The target is the RNA-binding protein KhpA from Candidatus Schekmanbacteria, possibly a single domain of it. The site considered here spans helices, strands and loops, and the binder is an antibody Fv.

Target sequence: MKELIQIIVQKLVDKPEEVNISITESESTAIIEISVAKDELGLVIGKKGRIINSIRNIMNAVGRKNRKKVIVGIKE

Starting design: VH: QVQLQESGPGLVKPSETLSLTCTVSGGSNPLSGKILGWIRQPPGKGLEWIGSIFDKDSPDYNPSLKSRVTISVDTSKNQFSLKMNSMTAADTAVYYCARNIDSSGGFIPLSYFHVLKYWGQGTLVTVSS VL: QSALTQPPSVSGAPGQRVAISCTGSSAKIGAGNDFHWYQQLPRTAPKLLIYGNDERPSGVPDRFSGSQSGTSASLVITGLQPEDEADYFCQSWDYSSDYSVFGTGTKVTVL

Predicted starting complex, target first:
Amino acid sequence: MKELIQIIVQKLVDKPEEVNISITESESTAIIEISVAKDELGLVIGKKGRIINSIRNIMNAVGRKNRKKVIVGIKE
Amino acid sequence: QVQLQESGPGLVKPSETLSLTCTVSGGSNPLSGKILGWIRQPPGKGLEWIGSIFDKDSPDYNPSLKSRVTISVDTSKNQFSLKMNSMTAADTAVYYCARNIDSSGGFIPLSYFHVLKYWGQGTLVTVSS
Amino acid sequence: QSALTQPPSVSGAPGQRVAISCTGSSAKIGAGNDFHWYQQLPRTAPKLLIYGNDERPSGVPDRFSGSQSGTSASLVITGLQPEDEADYFCQSWDYSSDYSVFGTGTKVTVL
Repeated sequence: MKELIQIIVQKLVDKPEEVNISITESESTAIIEISVAKDELGLVIGKKGRIINSIRNIMNAVGRKNRKKVIVGIKE
Repeated sequence: QVQLQESGPGLVKPSETLSLTCTVSGGSNPLSGKILGWIRQPPGKGLEWIGSIFDKDSPDYNPSLKSRVTISVDTSKNQFSLKMNSMTAADTAVYYCARNIDSSGGFIPLSYFHVLKYWGQGTLVTVSS
Repeated sequence: QSALTQPPSVSGAPGQRVAISCTGSSAKIGAGNDFHWYQQLPRTAPKLLIYGNDERPSGVPDRFSGSQSGTSASLVITGLQPEDEADYFCQSWDYSSDYSVFGTGTKVTVL
């Protein structure tokens, strides 16, 4: 899960070395915090959240196979 | 606490332009990085989203209203505004302004983006000659 | 045009369970989107009740719960109280067309 998100986010930004993915997991929930260079938040969020919503939908599909609710967001 | 207050005329003549302002108070940056929206409710009917604006982005509008609606922001006054041209009796409604929820602990879940947490009390606008 | 359909009304006796459905089109609304719920007491502004399908803001009693499956969402009120008599609206953002859609609204009557 973490590796998949890291690859996706790193391909979306110009400073992939500044990408940090933090996951907090329980039996039923995974919380995914995405951190990138401050000037690149827009590349991950996308207009009106379109890109980060697509990332969340992919992660929810992965989490559903493992019976986990997935919460995706940006860490500032 | 974040508070929103609508202001503007309660009576508008047919064919004229409605102009409403929402003043946002509370917090250090009540408008910056927020979704700011206008919603209306005809008497006895449901809620209709008019449009919203995110920070520096272009506004999004309800397709059925887009041709006659303008939403703008004045960050120096902590205000955002609605203009609606060519008002008719069908536009008689309570008009609400609203804003999305704040982040918690520097973490912004995607589920918060379009959630309208803070609402004004609403202002009735009657279109009548 | 995207739409969110709710039953016009539901009713229950105090202490009972009621459920309100909210259904959208699979291609544009509901599929992978979050649903939010608002309570509107008579002559008041809407109040956020549930967001992100199932999250309760601080101050909302735990007898209110939400869920989502496919293009549908559900709001459940257990232990129905007289003060729960209100209108309830679902809402979702249509990412394909970039606009917000409110449900048609449901009046809850406490018998």

Numbering is sequential along each chain. Binder residues are labelled heavy or light, and all others belong to the target. All structures and binding outcomes are computed rather than measured.

The first trial, heavy G33->N + heavy P59->D + heavy L110->I, is a keeper, predicted to bind far better than the starting design, which has no reliable placement on the target. Heavy I110 in CDR-H3 rests against target I52 and R56 and forms a backbone hydrogen bond with V72. Heavy N33 in CDR-H1 only grazes L41 and E76, and heavy D59 in CDR-H2 has no stable contact. No single replacement can take the credit, and all three are carried forward.

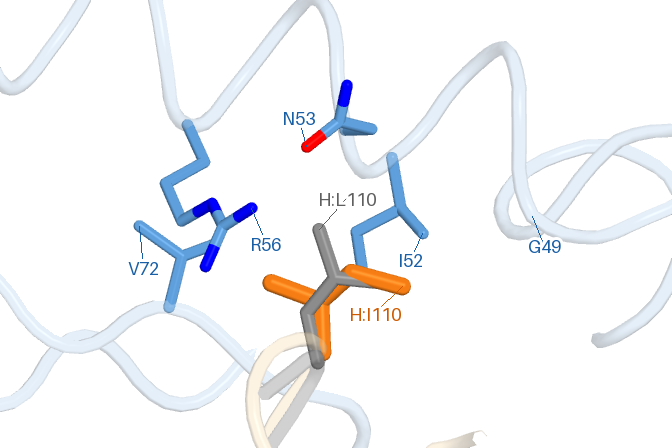
Heavy L110->I, with the old side chain in gray, the new one in orange and target residues including I52, R56 and V72 in blue. These views use one predicted model apiece and draw its polar contacts as dashes; the text follows the consensus of the predictions, so the two can differ.

In the presence of heavy S103->P, predicted binding appears diminished, and serine stays. Either residue at this CDR-H3 position merely brushes target E76, so the local contacts do not explain the result. Elsewhere, light W93 loses its contact with K48.

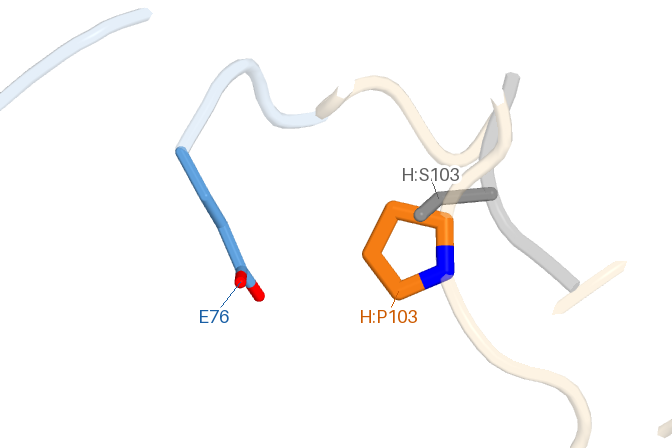
Heavy S103->P beside target E76.

Against the target, the heavy G106->D variant is predicted to perform far worse than the best design so far. The CDR-H3 glycine bonds backbone to backbone with target E76, whereas aspartate only skims I74, K75 and E76. The neighbouring bond from heavy G105 to K75 also disappears, and new hydrogen bonds to K48 and R50 do not compensate. The loop may need a conformation that glycine adopts most easily.

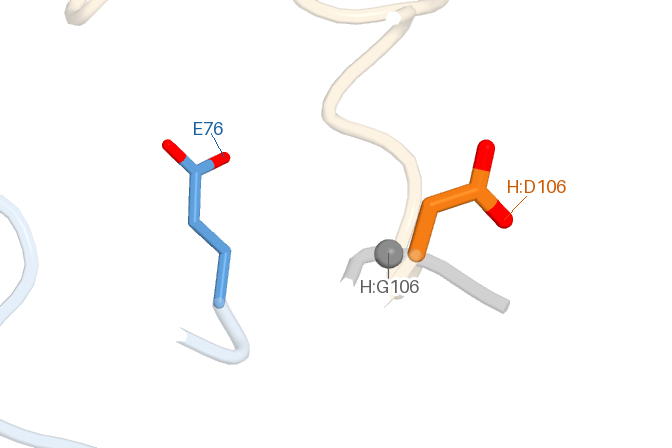
Heavy G106->D beside target E76.

The light D34->W variant is dropped, as it is predicted to bind far worse. The CDR-L1 aspartate forms a salt bridge with target R56, and with tryptophan the antibody cannot be placed reliably. Lost charge, added bulk or both may be responsible.

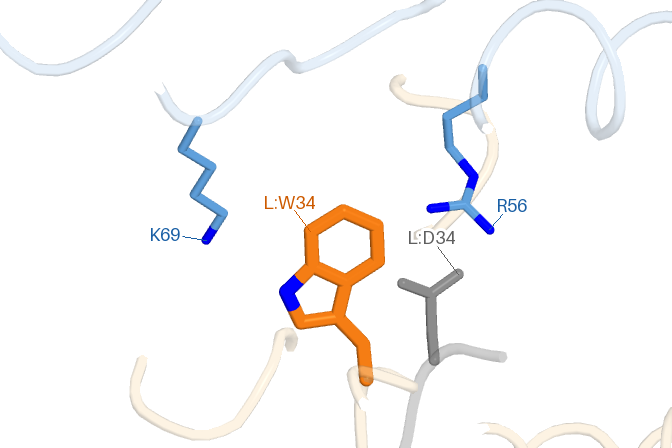
Light D34->W with target R56 and K69.

With heavy S58->G, computed binding appears essentially unaffected. A marginal contact between this CDR-H2 serine and target K48 gives way to a backbone hydrogen bond with the same residue. The exchange brings no clear advantage, so serine is retained.

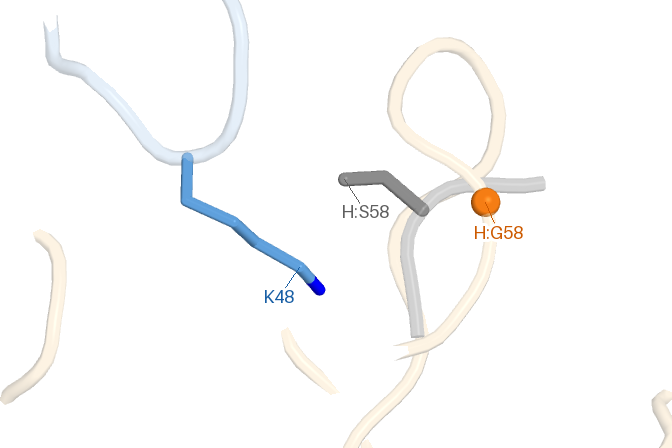
Heavy S58->G near target K48.

The heavy I110->E variant performs far worse in the prediction than the best design so far. Glutamate keeps the contact with target I52 and the backbone bond to V72, and adds a hydrogen bond to N53 and a salt bridge with R56. However, light-chain contacts with K48 and G49 are lost. Partly burying a charge beside I52 plausibly costs more than the new polar bonds return.

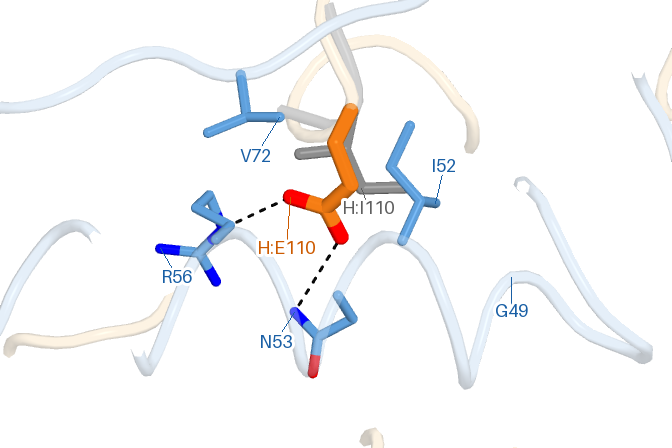
Heavy I110->E among target I52, N53, R56 and V72.

The light W93->V variant is kept, with better predicted binding. The CDR-L3 tryptophan lies against target K48, while valine has no lasting contact. Light Y95 also leaves G49, but CDR-H2 gains ground: heavy K56 makes a backbone hydrogen bond to K47, and heavy D57 and heavy S58 settle against G42. Removing the large ring may let the heavy chain sit closer.

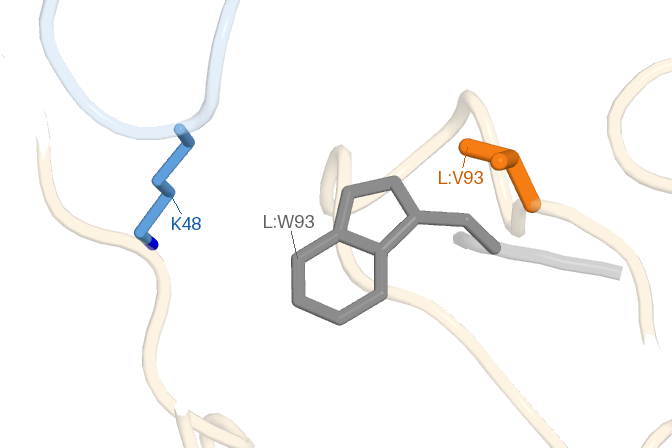
Light W93->V beside target K48.

In the presence of heavy S58->E + heavy G106->D + light G32->Y, modelled binding appears greatly diminished, and no dependable complex emerges. Beforehand, heavy S58 touches target G42 and I45 and bonds to the G46 backbone, heavy G106 bonds to E76, and light G32 in CDR-L1 grazes R56. Heavy G106->D, damaging alone in an earlier trial, is a likely contributor, but the other effects cannot be separated.

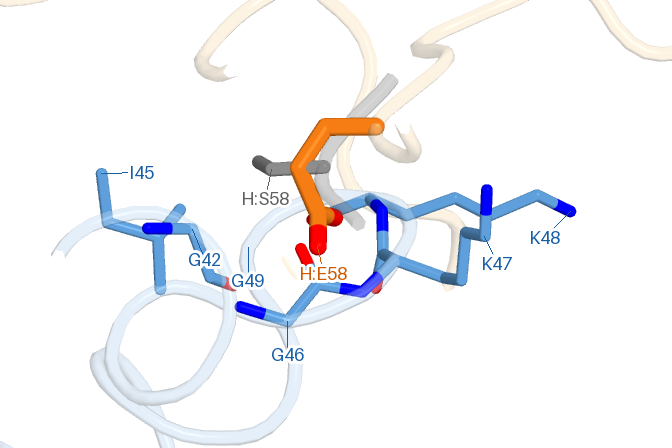
Heavy S58->E, overlaid on the earlier design's pose, with target G42, I45 and G46.

Against the target, heavy D57->S + heavy S103->V + heavy F107->Q is expected to perform far worse than the best design so far. The variant has no trustworthy binding position. Before replacement, heavy D57 contacts target G42, L43 and K47, heavy S103 brushes E76, and heavy F107 in CDR-H3 covers I31, E33, I71, G73, I74 and K75. Glutamine probably covers these strands poorly compared with an aromatic ring, although this trial does not isolate it.

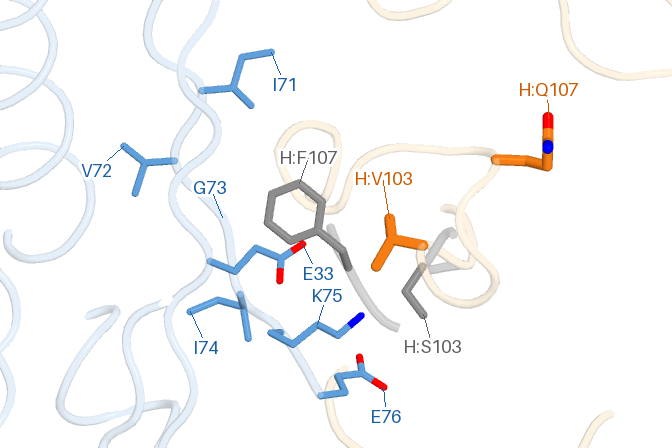
Heavy F107->Q + heavy S103->V, overlaid on the earlier design's pose, with target E33 and I71 through E76.

The heavy D59->T + heavy P109->E + light D98->M variant is discarded, its predicted binding being far worse. In the best design so far, heavy D59 forms a salt bridge with target K47, heavy P109 in CDR-H3 rests on I71, and light D98 in CDR-L3 pairs with R50. The variant cannot be docked with confidence, perhaps partly because two acidic partners of a basic loop are removed together.

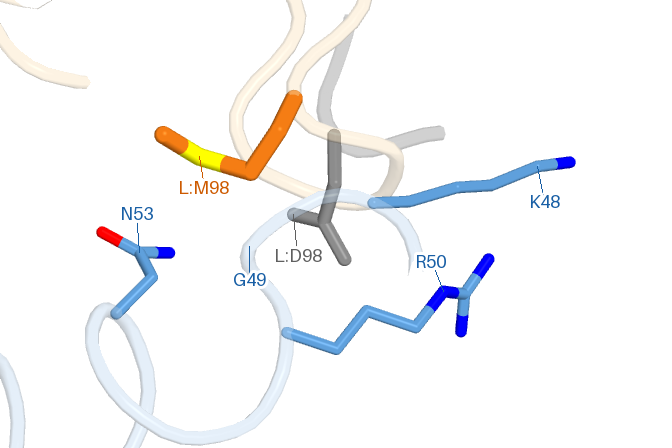
Light D98->M with target K48, G49, R50 and N53.

With heavy D57->S alone, predicted binding appears diminished. Aspartate lies against target G42 and L43 and shares a backbone hydrogen bond with K47, whereas serine holds no persistent contact. Heavy K56 and heavy S58 lose contacts too, suggesting that the aspartate helps position this stretch of CDR-H2.

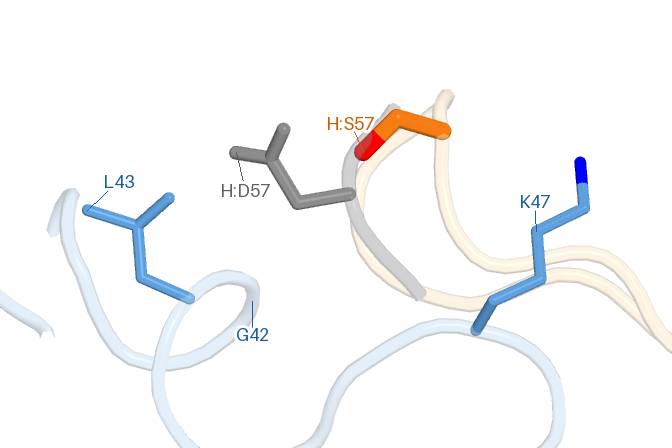
Heavy D57->S with target G42, L43 and K47.

The heavy D59->T variant is computed to perform far worse than the best design so far. The salt bridge with target K47 and the backbone bond with K48 shrink to a glancing contact with K48. Heavy F54 also leaves L41 and G42. The negative charge probably anchors CDR-H2 to the lysine-rich loop in a way that neutral threonine cannot.

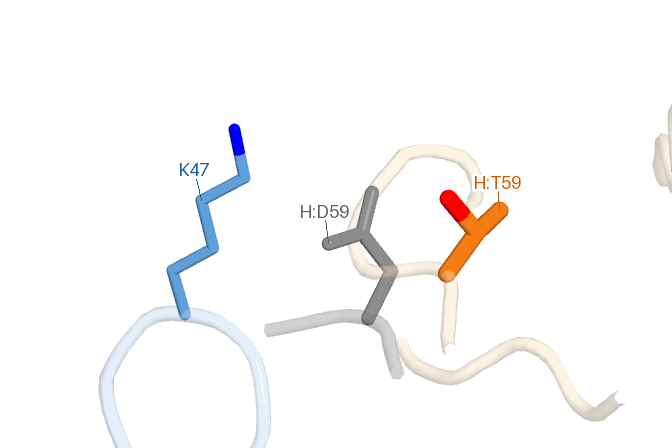
Heavy D59->T beside target K47.

The heavy K56->Y + heavy D59->E + light Y95->W variant is dropped, with far worse predicted binding. Both heavy positions disengage, giving up their bonds to the target's K47 and K48 loop. In CDR-L3, light Y95 touches N53 and hydrogen-bonds to R56, while tryptophan instead lies against K48, G49 and N53. Charge alone may not suffice at heavy position 59, though the accompanying replacements leave this uncertain.

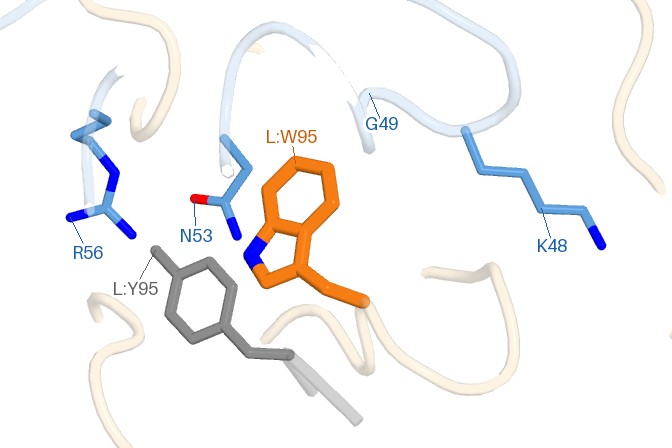
Light Y95->W with target K48, G49, N53 and R56.

In the presence of heavy G106->K, modelled binding appears sharply diminished. Like aspartate, lysine loses the backbone bond to target E76 and only skims I74, K75 and E76. Several CDR-H2 contacts also disappear. Since opposite charges both fare badly, the likelier problem is having a side chain here at all.

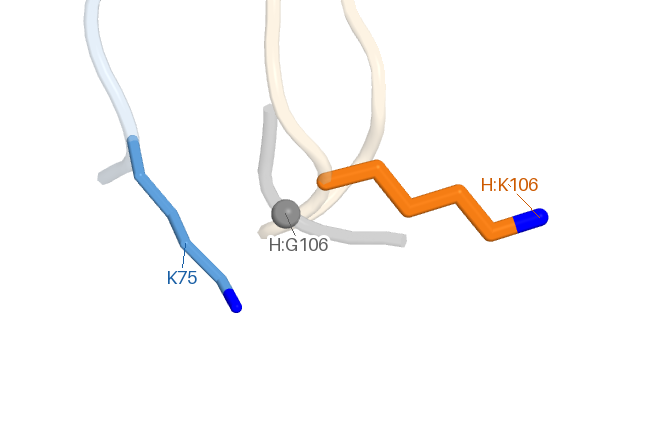
Heavy G106->K beside target K75.

Against the target, the heavy I35->F variant is predicted to outperform the best design so far and is carried forward. The CDR-H1 isoleucine has no stable contact, whereas phenylalanine reaches target I45. Heavy F54 gains a contact with I74, while heavy N33 loses one with L41. The longer aromatic side chain seems to extend the hydrophobic centre of the interface.

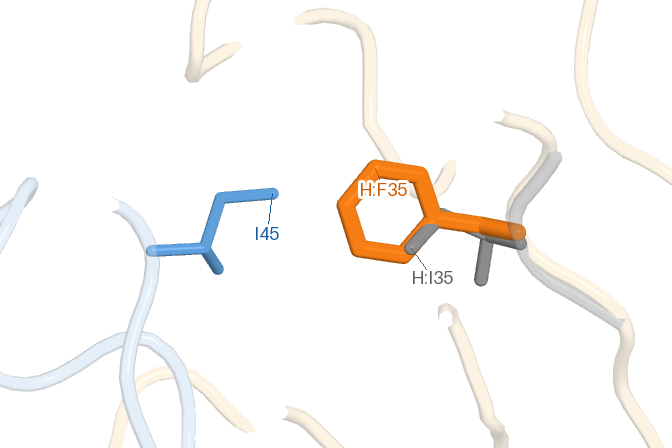
Heavy I35->F beside target I45.

The heavy I110->W variant is set aside, as it is expected to bind far worse. Tryptophan retains the contact with target I52 and the backbone bond to V72, but trades packing against R56 and V72 for I45 and G49. Despite some gains elsewhere, heavy F35 loses I45, and heavy F54 and heavy I108 lose packing against I74. The ring probably crowds its neighbours; together with the glutamate trial, this suggests a space suited to a medium-sized nonpolar residue.

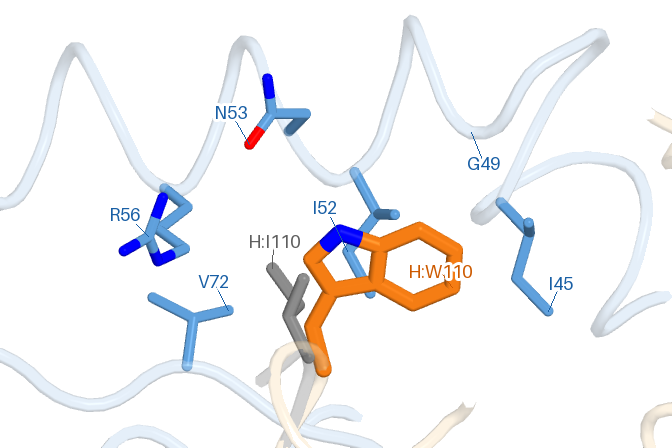
Heavy I110->W among target I45, G49, I52, R56 and V72.

The best design overall carries heavy G33->N + heavy I35->F + heavy P59->D + heavy L110->I + light W93->V. It has a confidently modelled interface and is predicted to bind far better than the starting design.

Final design: VH: QVQLQESGPGLVKPSETLSLTCTVSGGSNPLSNKFLGWIRQPPGKGLEWIGSIFDKDSDDYNPSLKSRVTISVDTSKNQFSLKMNSMTAADTAVYYCARNIDSSGGFIPISYFHVLKYWGQGTLVTVSS VL: QSALTQPPSVSGAPGQRVAISCTGSSAKIGAGNDFHWYQQLPRTAPKLLIYGNDERPSGVPDRFSGSQSGTSASLVITGLQPEDEADYFCQSVDYSSDYSVFGTGTKVTVL

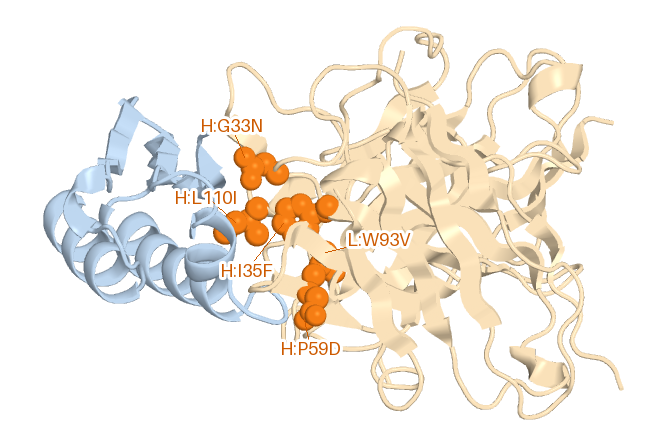
The final complex, with the target in pale blue, the binder in pale orange and side chains that differ from the start as orange spheres.

The predictions favor a binder whose CDR-H3 backbone pairs with target V72, I74 and E76, with glycine at heavy 106 and a medium-sized hydrophobic side chain such as isoleucine at heavy 110. Aromatic rings cover the nonpolar surface: heavy F35, heavy F54 and heavy F113 gather around I45, and heavy F107 lies across the strands, although only heavy F35 is tested alone. Around G42 and the basic K47 and K48 loop, aspartates at heavy 57 and heavy 59 are preferred, while polar light N33 and light Y95 hydrogen-bond to R56 and N57. The predictions disfavor tryptophan at light 34, light 93 or heavy 110, charge at heavy 106, glutamate at heavy 110 and proline at heavy 103.